Mutating an antibody Fv against a DUF6455 family protein

The target was a DUF6455 family protein from Celeribacter sp.: MPMSVNPTFRGHSMLLSEMAETLGVDLAGAVRRGDIAPLDLVNRVYRCQSCSSPDICSKFIAAHKQTGARLAPCYCRNKEALEQMARVEATPSTRARSDKR

The starting Fv, with its heavy chain (HC) and light chain (LC) each numbered sequentially, was: VH: QVQLVQSGAEVKKPGSSVKVSCKASGGSILDYALSWVRQAPGQGLEWMGGIMPFFGVANYAQKFQGRVTITADESTSTAYMELSSLRSEDTAVYYCARPGDDDYYYALDVWGKGTTVTVSS VL: QSVLTQPPSVSAAPGQKVTISCSGSSSNIGRNDVSWYQQLPGTAPKLLIYDNNKRPSGIPDRFSGSKSGTSATLGITGLQTGDEADYYCGTVDEEHNVPVVFGGGTKLTVL

The two are predicted to dock like this:
Amino acid sequence: MPMSVNPTFRGHSMLLSEMAETLGVDLAGAVRRGDIAPLDLVNRVYRCQSCSSPDICSKFIAAHKQTGARLAPCYCRNKEALEQMARVEATPSTRARSDKR
Amino acid sequence: QVQLVQSGAEVKKPGSSVKVSCKASGGSILDYALSWVRQAPGQGLEWMGGIMPFFGVANYAQKFQGRVTITADESTSTAYMELSSLRSEDTAVYYCARPGDDDYYYALDVWGKGTTVTVSS
Amino acid sequence: QSVLTQPPSVSAAPGQKVTISCSGSSSNIGRNDVSWYQQLPGTAPKLLIYDNNKRPSGIPDRFSGSKSGTSATLGITGLQTGDEADYYCGTVDEEHNVPVVFGGGTKLTVL
Repeated sequence: MPMSVNPTFRGHSMLLSEMAETLGVDLAGAVRRGDIAPLDLVNRVYRCQSCSSPDICSKFIAAHKQTGARLAPCYCRNKEALEQMARVEATPSTRARSDKR
Repeated sequence: QVQLVQSGAEVKKPGSSVKVSCKASGGSILDYALSWVRQAPGQGLEWMGGIMPFFGVANYAQKFQGRVTITADESTSTAYMELSSLRSEDTAVYYCARPGDDDYYYALDVWGKGTTVTVSS
Repeated sequence: QSVLTQPPSVSAAPGQKVTISCSGSSSNIGRNDVSWYQQLPGTAPKLLIYDNNKRPSGIPDRFSGSKSGTSATLGITGLQTGDEADYYCGTVDEEHNVPVVFGGGTKLTVL
């Protein structure tokens, strides 16, 4: 019987996507808009793979499913990056899209 | 065992397009990032682009931006690479490759056998 | 030409040791782990080393890797005629935002 607390690449991608959503971040949208490069998304999944707390991550996500959260939990390997993206998402427009010269 | 099975050799005229397939057997294509790497005759390896199928996000080397499209079909566990506006310089073997099962890392552990594309003027 | 520089060729006799260098910069090798690939004539590349110095299952321990600063080295001891192949280093290229860039390759000849 495996003691599976080591999610696969797919499992980490799912947790990352759900954590991002909890913070108001659409990761695929961020890439499409050019807010982050595709390599940045790969790096985020990789950093999530090094996380030893997938069960607690799932519980945090479930607890904030309806309310959302302003801050990622302290154990999240992607805390600063996700919170920075969340601040960008809260802005009425992005700087790159407002440059019309 | 896990294998990446690629479509067969293609002979194309300049200006046309080619679409190469890469089918994952023994697992879901959603489980991994997938890369496309080409090698012209007598030359080195060249990363063209890749896809993270879970997110539906592709990444392309600047040299190929605008000419390459990488997609994935979960229902058939198959990825595709389409290269348009073919030139004689695009004659090469095209490989698909992915990381291994045990560790997430950028290293490409599983490779297809390659698809030869010949662009003849 | 690649951002990762390898010697075009190296040679050594059977039973000897050879090293293959890979030189990059702070935006690639300096910040990221290095992988090494072997390509036997007429075949697809095969992963030899990942995370600078780790071997996938099935790779004998006479293949080794190391990294120092912005350079990496592949070592092969007990050289065999079957080791005659092209060898490529690979890493993340942060300057160009791509997850894989390869060195130009090194042809190993076993004399």

All structures and binding effects described here were computed, and none were measured.

1. The HC S28L+L30F mutant was predicted to bind about as well as the starting design, which remained the template. Both positions lay in CDR-H1 beside target Arg10. HC Leu28 only grazed that arginine, as serine had, and HC Phe30 made less contact than the leucine it replaced. Extra hydrophobic bulk seemed to offer little next to this charged residue.

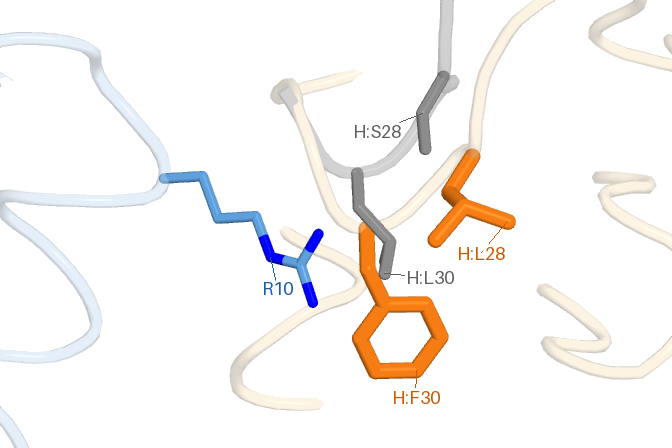
HC S28L+L30F beside target Arg10, with old side chains in gray, new ones in orange and target residues in blue. Dashes in these pictures mark polar contacts in a single prediction; the text counts only contacts that most of the models share.

2. With HC F54L, predicted engagement with the target faded. HC Phe54, in CDR-H2, had rested against target Arg10, Ser13 and Met14, and leucine kept only the latter two. New contacts from HC Asp31 to the Arg10 backbone and from HC Phe55 to target Ser17 did not compensate. A broad ring may cover this helical surface better than a branched side chain.

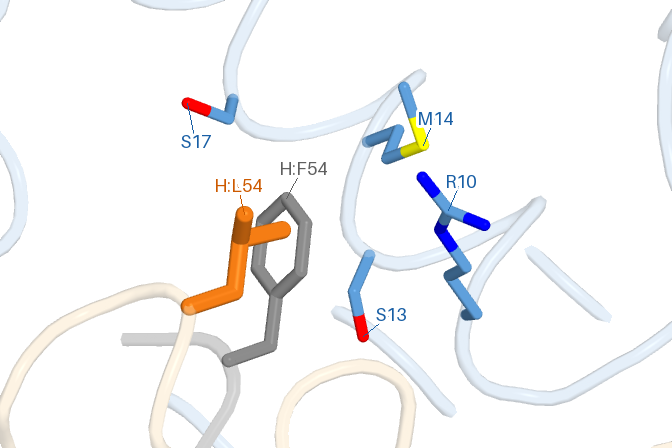
HC F54L with target Arg10, Ser13, Met14 and Ser17.

3. Under HC Y105R, predicted binding was far better, and this mutant became the template. The original CDR-H3 tyrosine had only brushed target Tyr46 and Gln49. Arginine lay against Tyr46, hydrogen bonded to it through its own backbone, and reached the Tyr46 backbone with its side chain. A long, flexible residue tipped with hydrogen bond donors apparently suited a spot the ring had hardly used.

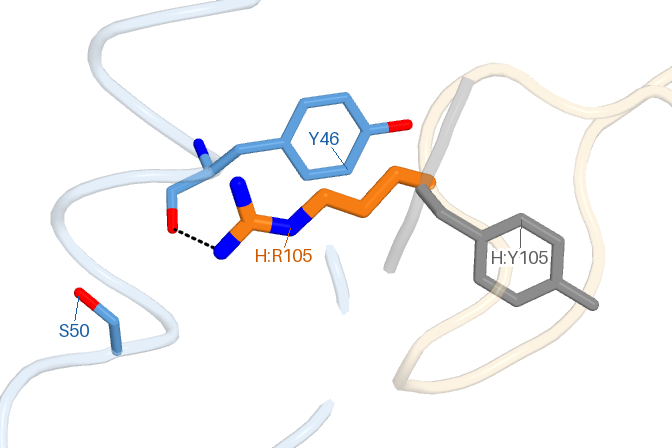
HC Y105R with target Tyr46 and Ser50.

4. Between the template and the HC M52I+R105Y mutant, the template was predicted to be the better binder. In CDR-H2, HC Ile52 touched target Phe9, Leu41 and Val42 just as methionine had. The restored HC Tyr105 leaned on target Tyr46 but lacked the hydrogen bonds. That loss was the likelier cause, given the previous mutant, though the effect of isoleucine was not tested separately.

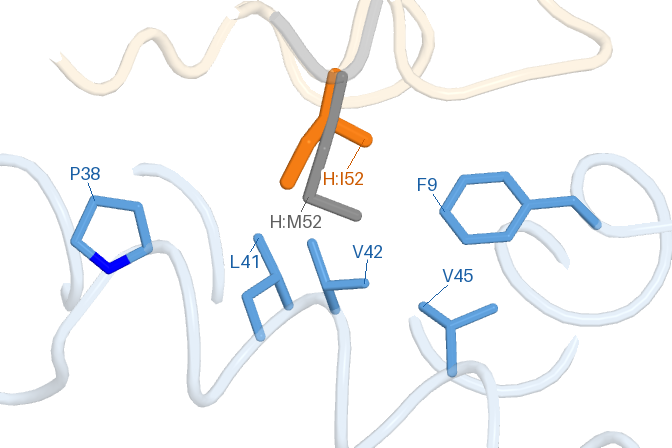
HC M52I with target Phe9, Pro38, Leu41, Val42 and Val45.

5. Introducing HC A33N+Y106W together with LC N97M impaired predicted binding. HC Asn33 still met target Phe9, and LC Met97 still met target Leu39. In CDR-H3, HC Trp106 kept the tyrosine's contacts with target Leu39 and Val42 but lost Tyr46 and the hydrogen bond to Asn43. HC Arg105 also lost its backbone bond to Tyr46, while HC Asp101 and Asp102 gained bonds to target Gln49. The larger ring may have shifted the loop, but no single mutation could be blamed.

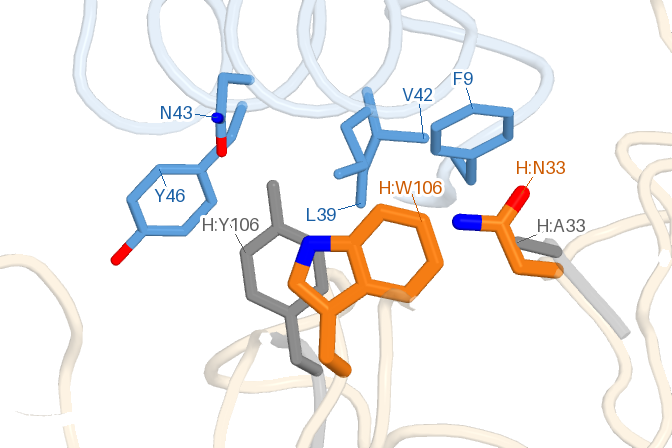
HC A33N+Y106W with target Phe9, Leu39, Val42, Asn43 and Tyr46.

6. The HC R105W mutant was expected to bind far worse than the template. Tryptophan settled against target Val42 and gave up all of the arginine's interactions with Tyr46. The losses spread to other loops, as HC Ala33, Phe55 and Val57 parted from target Phe9, Leu27 and Pro38, respectively. This suggested that a bulky ring here disturbed how the whole Fv sat.

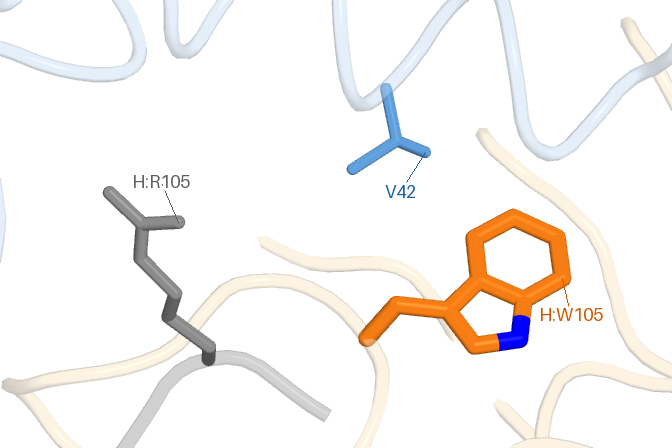
HC R105W with target Val42, showing the old binder laid onto the new pose.

7. With HC A33P+G56D, computed engagement intensified, and both mutations were carried forward. HC Pro33 sat against target Phe9 as alanine had, and neighboring HC Tyr32 now joined it. HC Asp56 came lightly into contact with target Arg32, where glycine had made no lasting contact. Proline may have stiffened CDR-H1, and aspartate may have benefited from the nearby positive charge, but their contributions could not be separated.

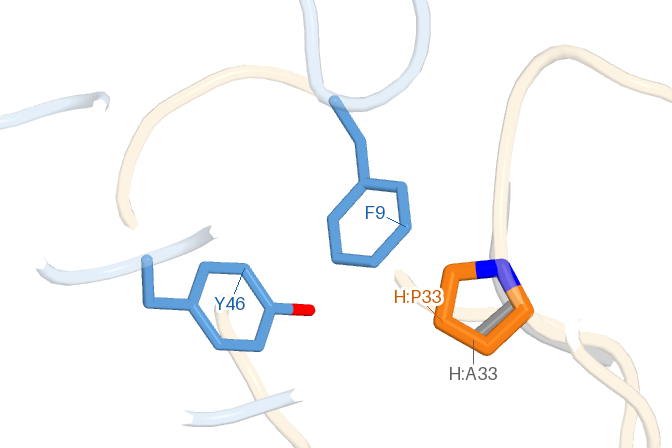
HC A33P with target Phe9 and Tyr46.

8. Under HC L30I, predicted binding was essentially unaffected, and leucine stayed. Isoleucine rested on target Arg10 as its isomer had, so the branching of this side chain seemed to matter little.

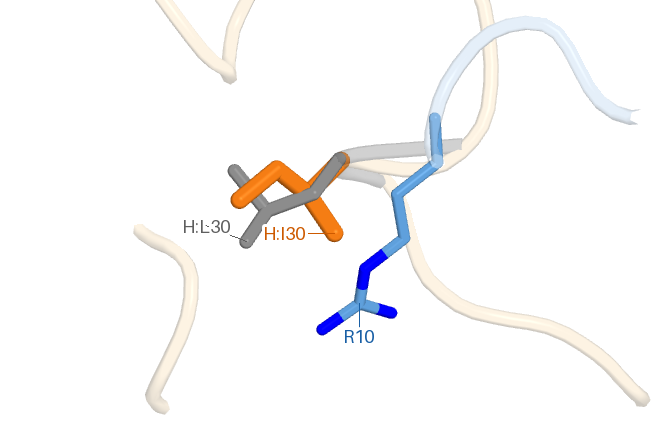
HC L30I with target Arg10.

9. Of the template and the HC L30D mutant, neither was clearly the better predicted binder, so the template was kept. Aspartate preserved the contact with target Arg10 and added a salt bridge. Such a pair can be worth little when both charges must shed water to form it, which may explain the tie.

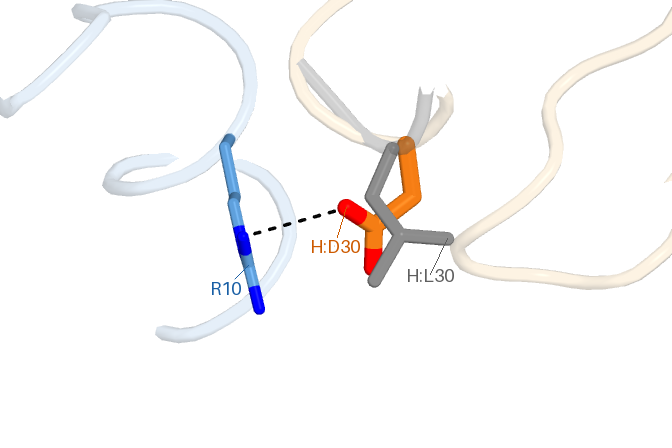
HC L30D with target Arg10.

10. When introduced into the template, HC L30Y+P33F+A58P severely impaired predicted binding. HC Tyr30 stayed on target Arg10, and HC Pro58 barely reached target Pro38, much like the residues they replaced. HC Phe33 extended beyond target Phe9 to Val42, while HC Tyr32 lost Phe9 and LC Pro99 replaced LC Val92 against target Leu39. Crowding at position 33 was plausible, although the new proline could also have strained CDR-H2.

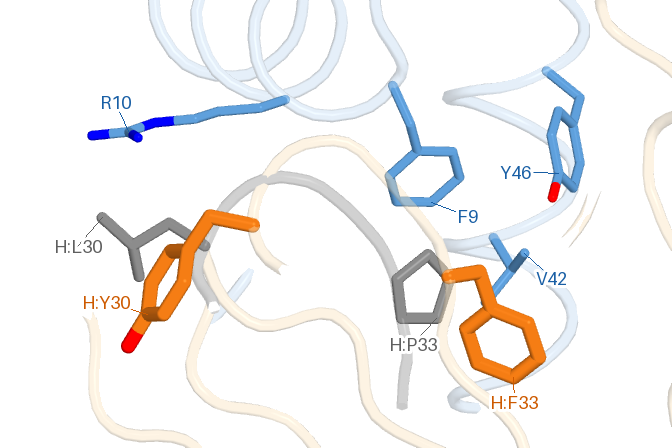
HC L30Y+P33F with target Phe9, Arg10, Val42 and Tyr46.

11. The HC P33I mutant was predicted to bind worse than the template. Isoleucine kept target Phe9 and added Val42, and HC Phe54 picked up target Ser17, so the contacts alone did not explain the decline. As a lone mutation, it suggested that proline's compact shape or backbone constraint mattered more than extra hydrophobic reach.

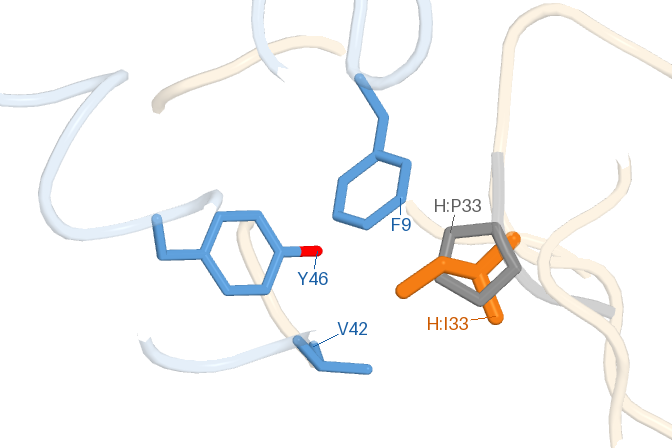
HC P33I with target Phe9, Val42 and Tyr46.

12. With HC L30E+F55L+R105E, modeled engagement faded sharply. HC Glu30 formed a salt bridge with target Arg10. HC Leu55 retained target Ser13 and Leu41 but no longer reached Leu27 and Val45, leaving part of a hydrophobic patch uncovered. HC Glu105 reversed the charge and still touched target Tyr46, though the backbone hydrogen bond to that residue now came from HC Tyr106. Losing either the ring or the arginine could have been costly.

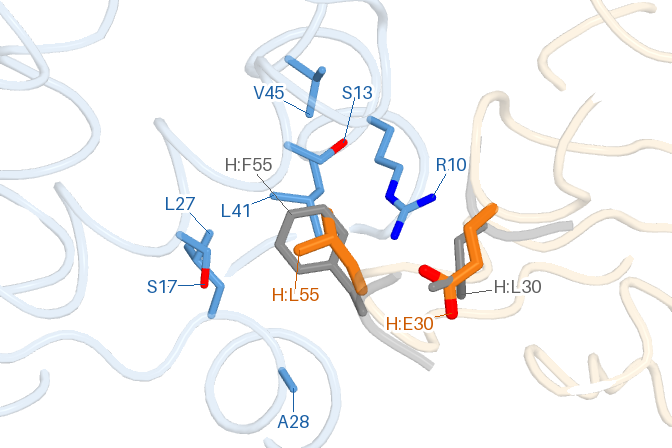
HC L30E+F55L with target Arg10, Ser13, Ser17, Leu27, Ala28, Leu41 and Val45.

13. Under HC P33A+R105Y, predicted binding was far worse. These mutations restored two starting residues. HC Ala33 still touched target Phe9, but HC Tyr32 no longer did. HC Tyr105 rested on target Tyr46 and hydrogen bonded to Asn43, without the backbone bond to Tyr46. The result fit the earlier preference for arginine and showed that HC Asp56 alone could not sustain the predicted gains.

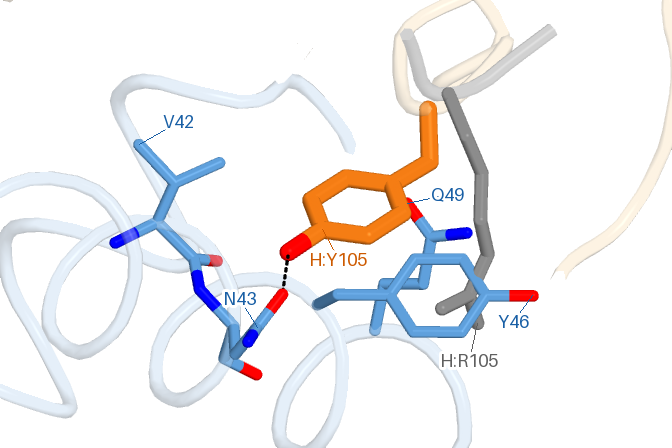
HC R105Y with target Val42, Asn43, Tyr46 and Gln49.

14. Between the template and the HC F54V mutant, the predictions favored the template. Valine touched target Ser13 and Met14, as phenylalanine did in this template. HC Phe55 gained target Ser17, while HC Tyr106 lost Tyr46. With leucine also falling short, position 54 appeared to need the area of a ring, even when a smaller residue reached the same partners.

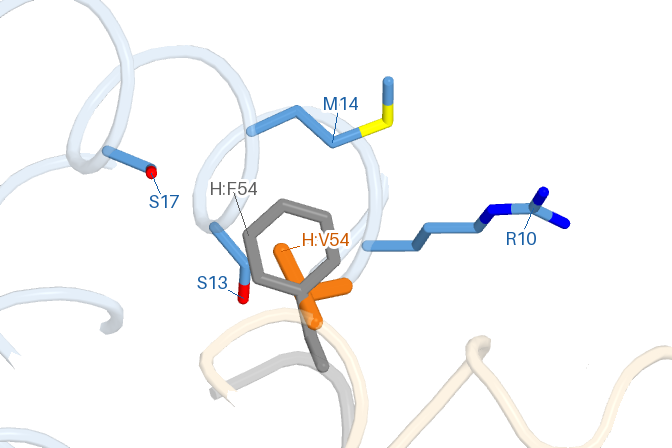
HC F54V with target Arg10, Ser13, Met14 and Ser17.

15. Introducing HC Y32R+M52I+Y106F improved predicted binding, and all three mutations entered the template. HC Arg32 had less contact with target Phe9 than tyrosine had, but HC Ile52 added Phe9 and Pro38 to the methionine's Leu41 and Val42. HC Phe106 traded the hydrogen bond to target Asn43 for plain contact and kept Leu39, Val42 and Tyr46. Nearby, HC Pro33 reached target Val42, HC Val57 met target Arg32, and HC Asp102 bonded to the Phe9 backbone. A snugger overall fit seemed likely, with no way to credit one mutation.

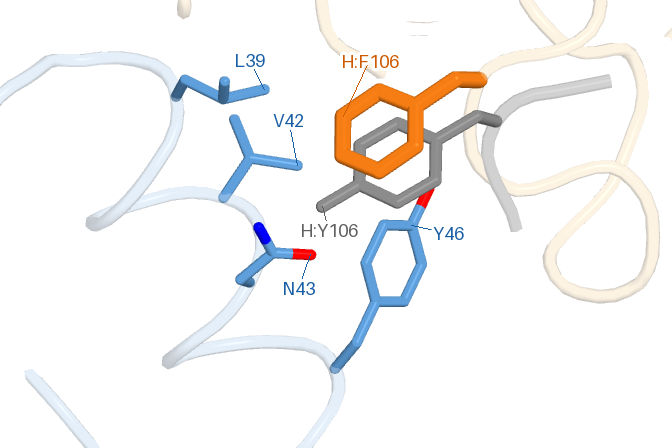
HC Y106F with target Leu39, Val42, Asn43 and Tyr46.

16. The mutant combining HC P33F with LC E94L+P99L was predicted to bind far worse than the template. Both new CDR-L3 leucines settled on target Leu39, which the old residues had only skimmed. However, HC Phe33 kept target Val42 while losing Phe9, and HC Phe55, Asp56 and Val57 lost their interactions with target Arg32. A large residue at position 33 again accompanied a decline, although the LC mutations may have contributed.

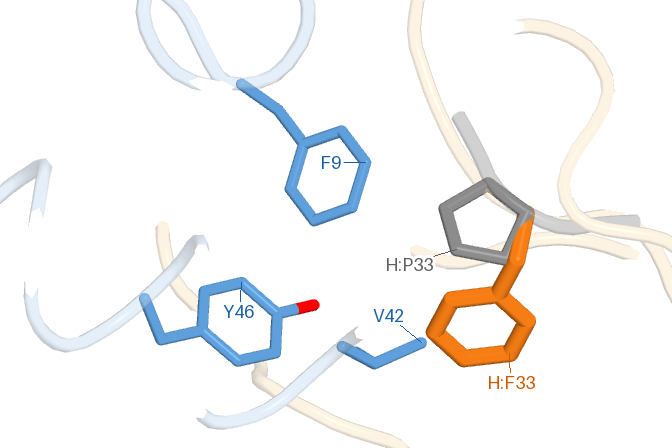
HC P33F with target Phe9, Val42 and Tyr46.

The best design was mutant 15, carrying HC Y32R+A33P+M52I+G56D+Y105R+Y106F and an unchanged LC. It had a confidently modeled interface and was predicted to bind far better than the start.

Its sequence was: VH: QVQLVQSGAEVKKPGSSVKVSCKASGGSILDRPLSWVRQAPGQGLEWMGGIIPFFDVANYAQKFQGRVTITADESTSTAYMELSSLRSEDTAVYYCARPGDDDYRFALDVWGKGTTVTVSS VL: QSVLTQPPSVSAAPGQKVTISCSGSSSNIGRNDVSWYQQLPGTAPKLLIYDNNKRPSGIPDRFSGSKSGTSATLGITGLQTGDEADYYCGTVDEEHNVPVVFGGGTKLTVL

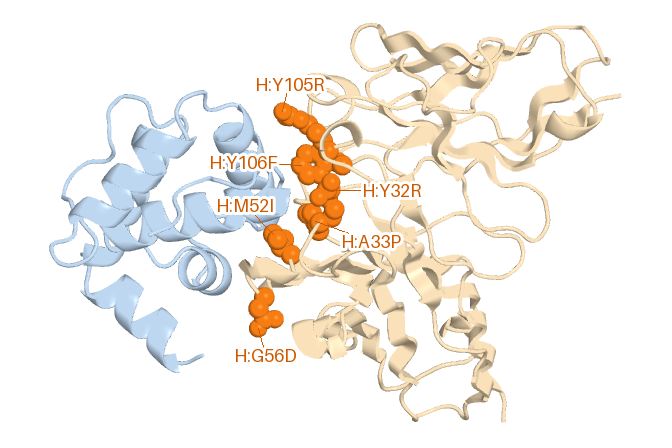
The final complex, with the target in pale blue, the binder in pale orange and side chains that differ from the start as orange spheres.

The predictions favored an HC that covered the target's hydrophobic helical surface and hydrogen bonded around its edges. The clearest preferences were arginine at HC 105, against target Tyr46, and phenylalanine at HC 54, over target Ser13 and Met14. Compact proline suited HC 33, beside target Phe9. With support only from combined mutations, the best arrangement also had HC Ile52, Phe55 and Phe106 across the patch around target Leu41 and Val42, and HC Asp56 near target Arg32. HC Asp31 paired with target Arg10 and HC Asp102 bonded to target Phe9 and Gln49, but neither was varied.

The predictions argued against large aromatic residues at HC 105, smaller aliphatic ones at HC 54 and added bulk at HC 33. HC 30 tolerated hydrophobic or acidic residues without benefit, and no mutant with extra LC bulk near target Leu39 came out ahead.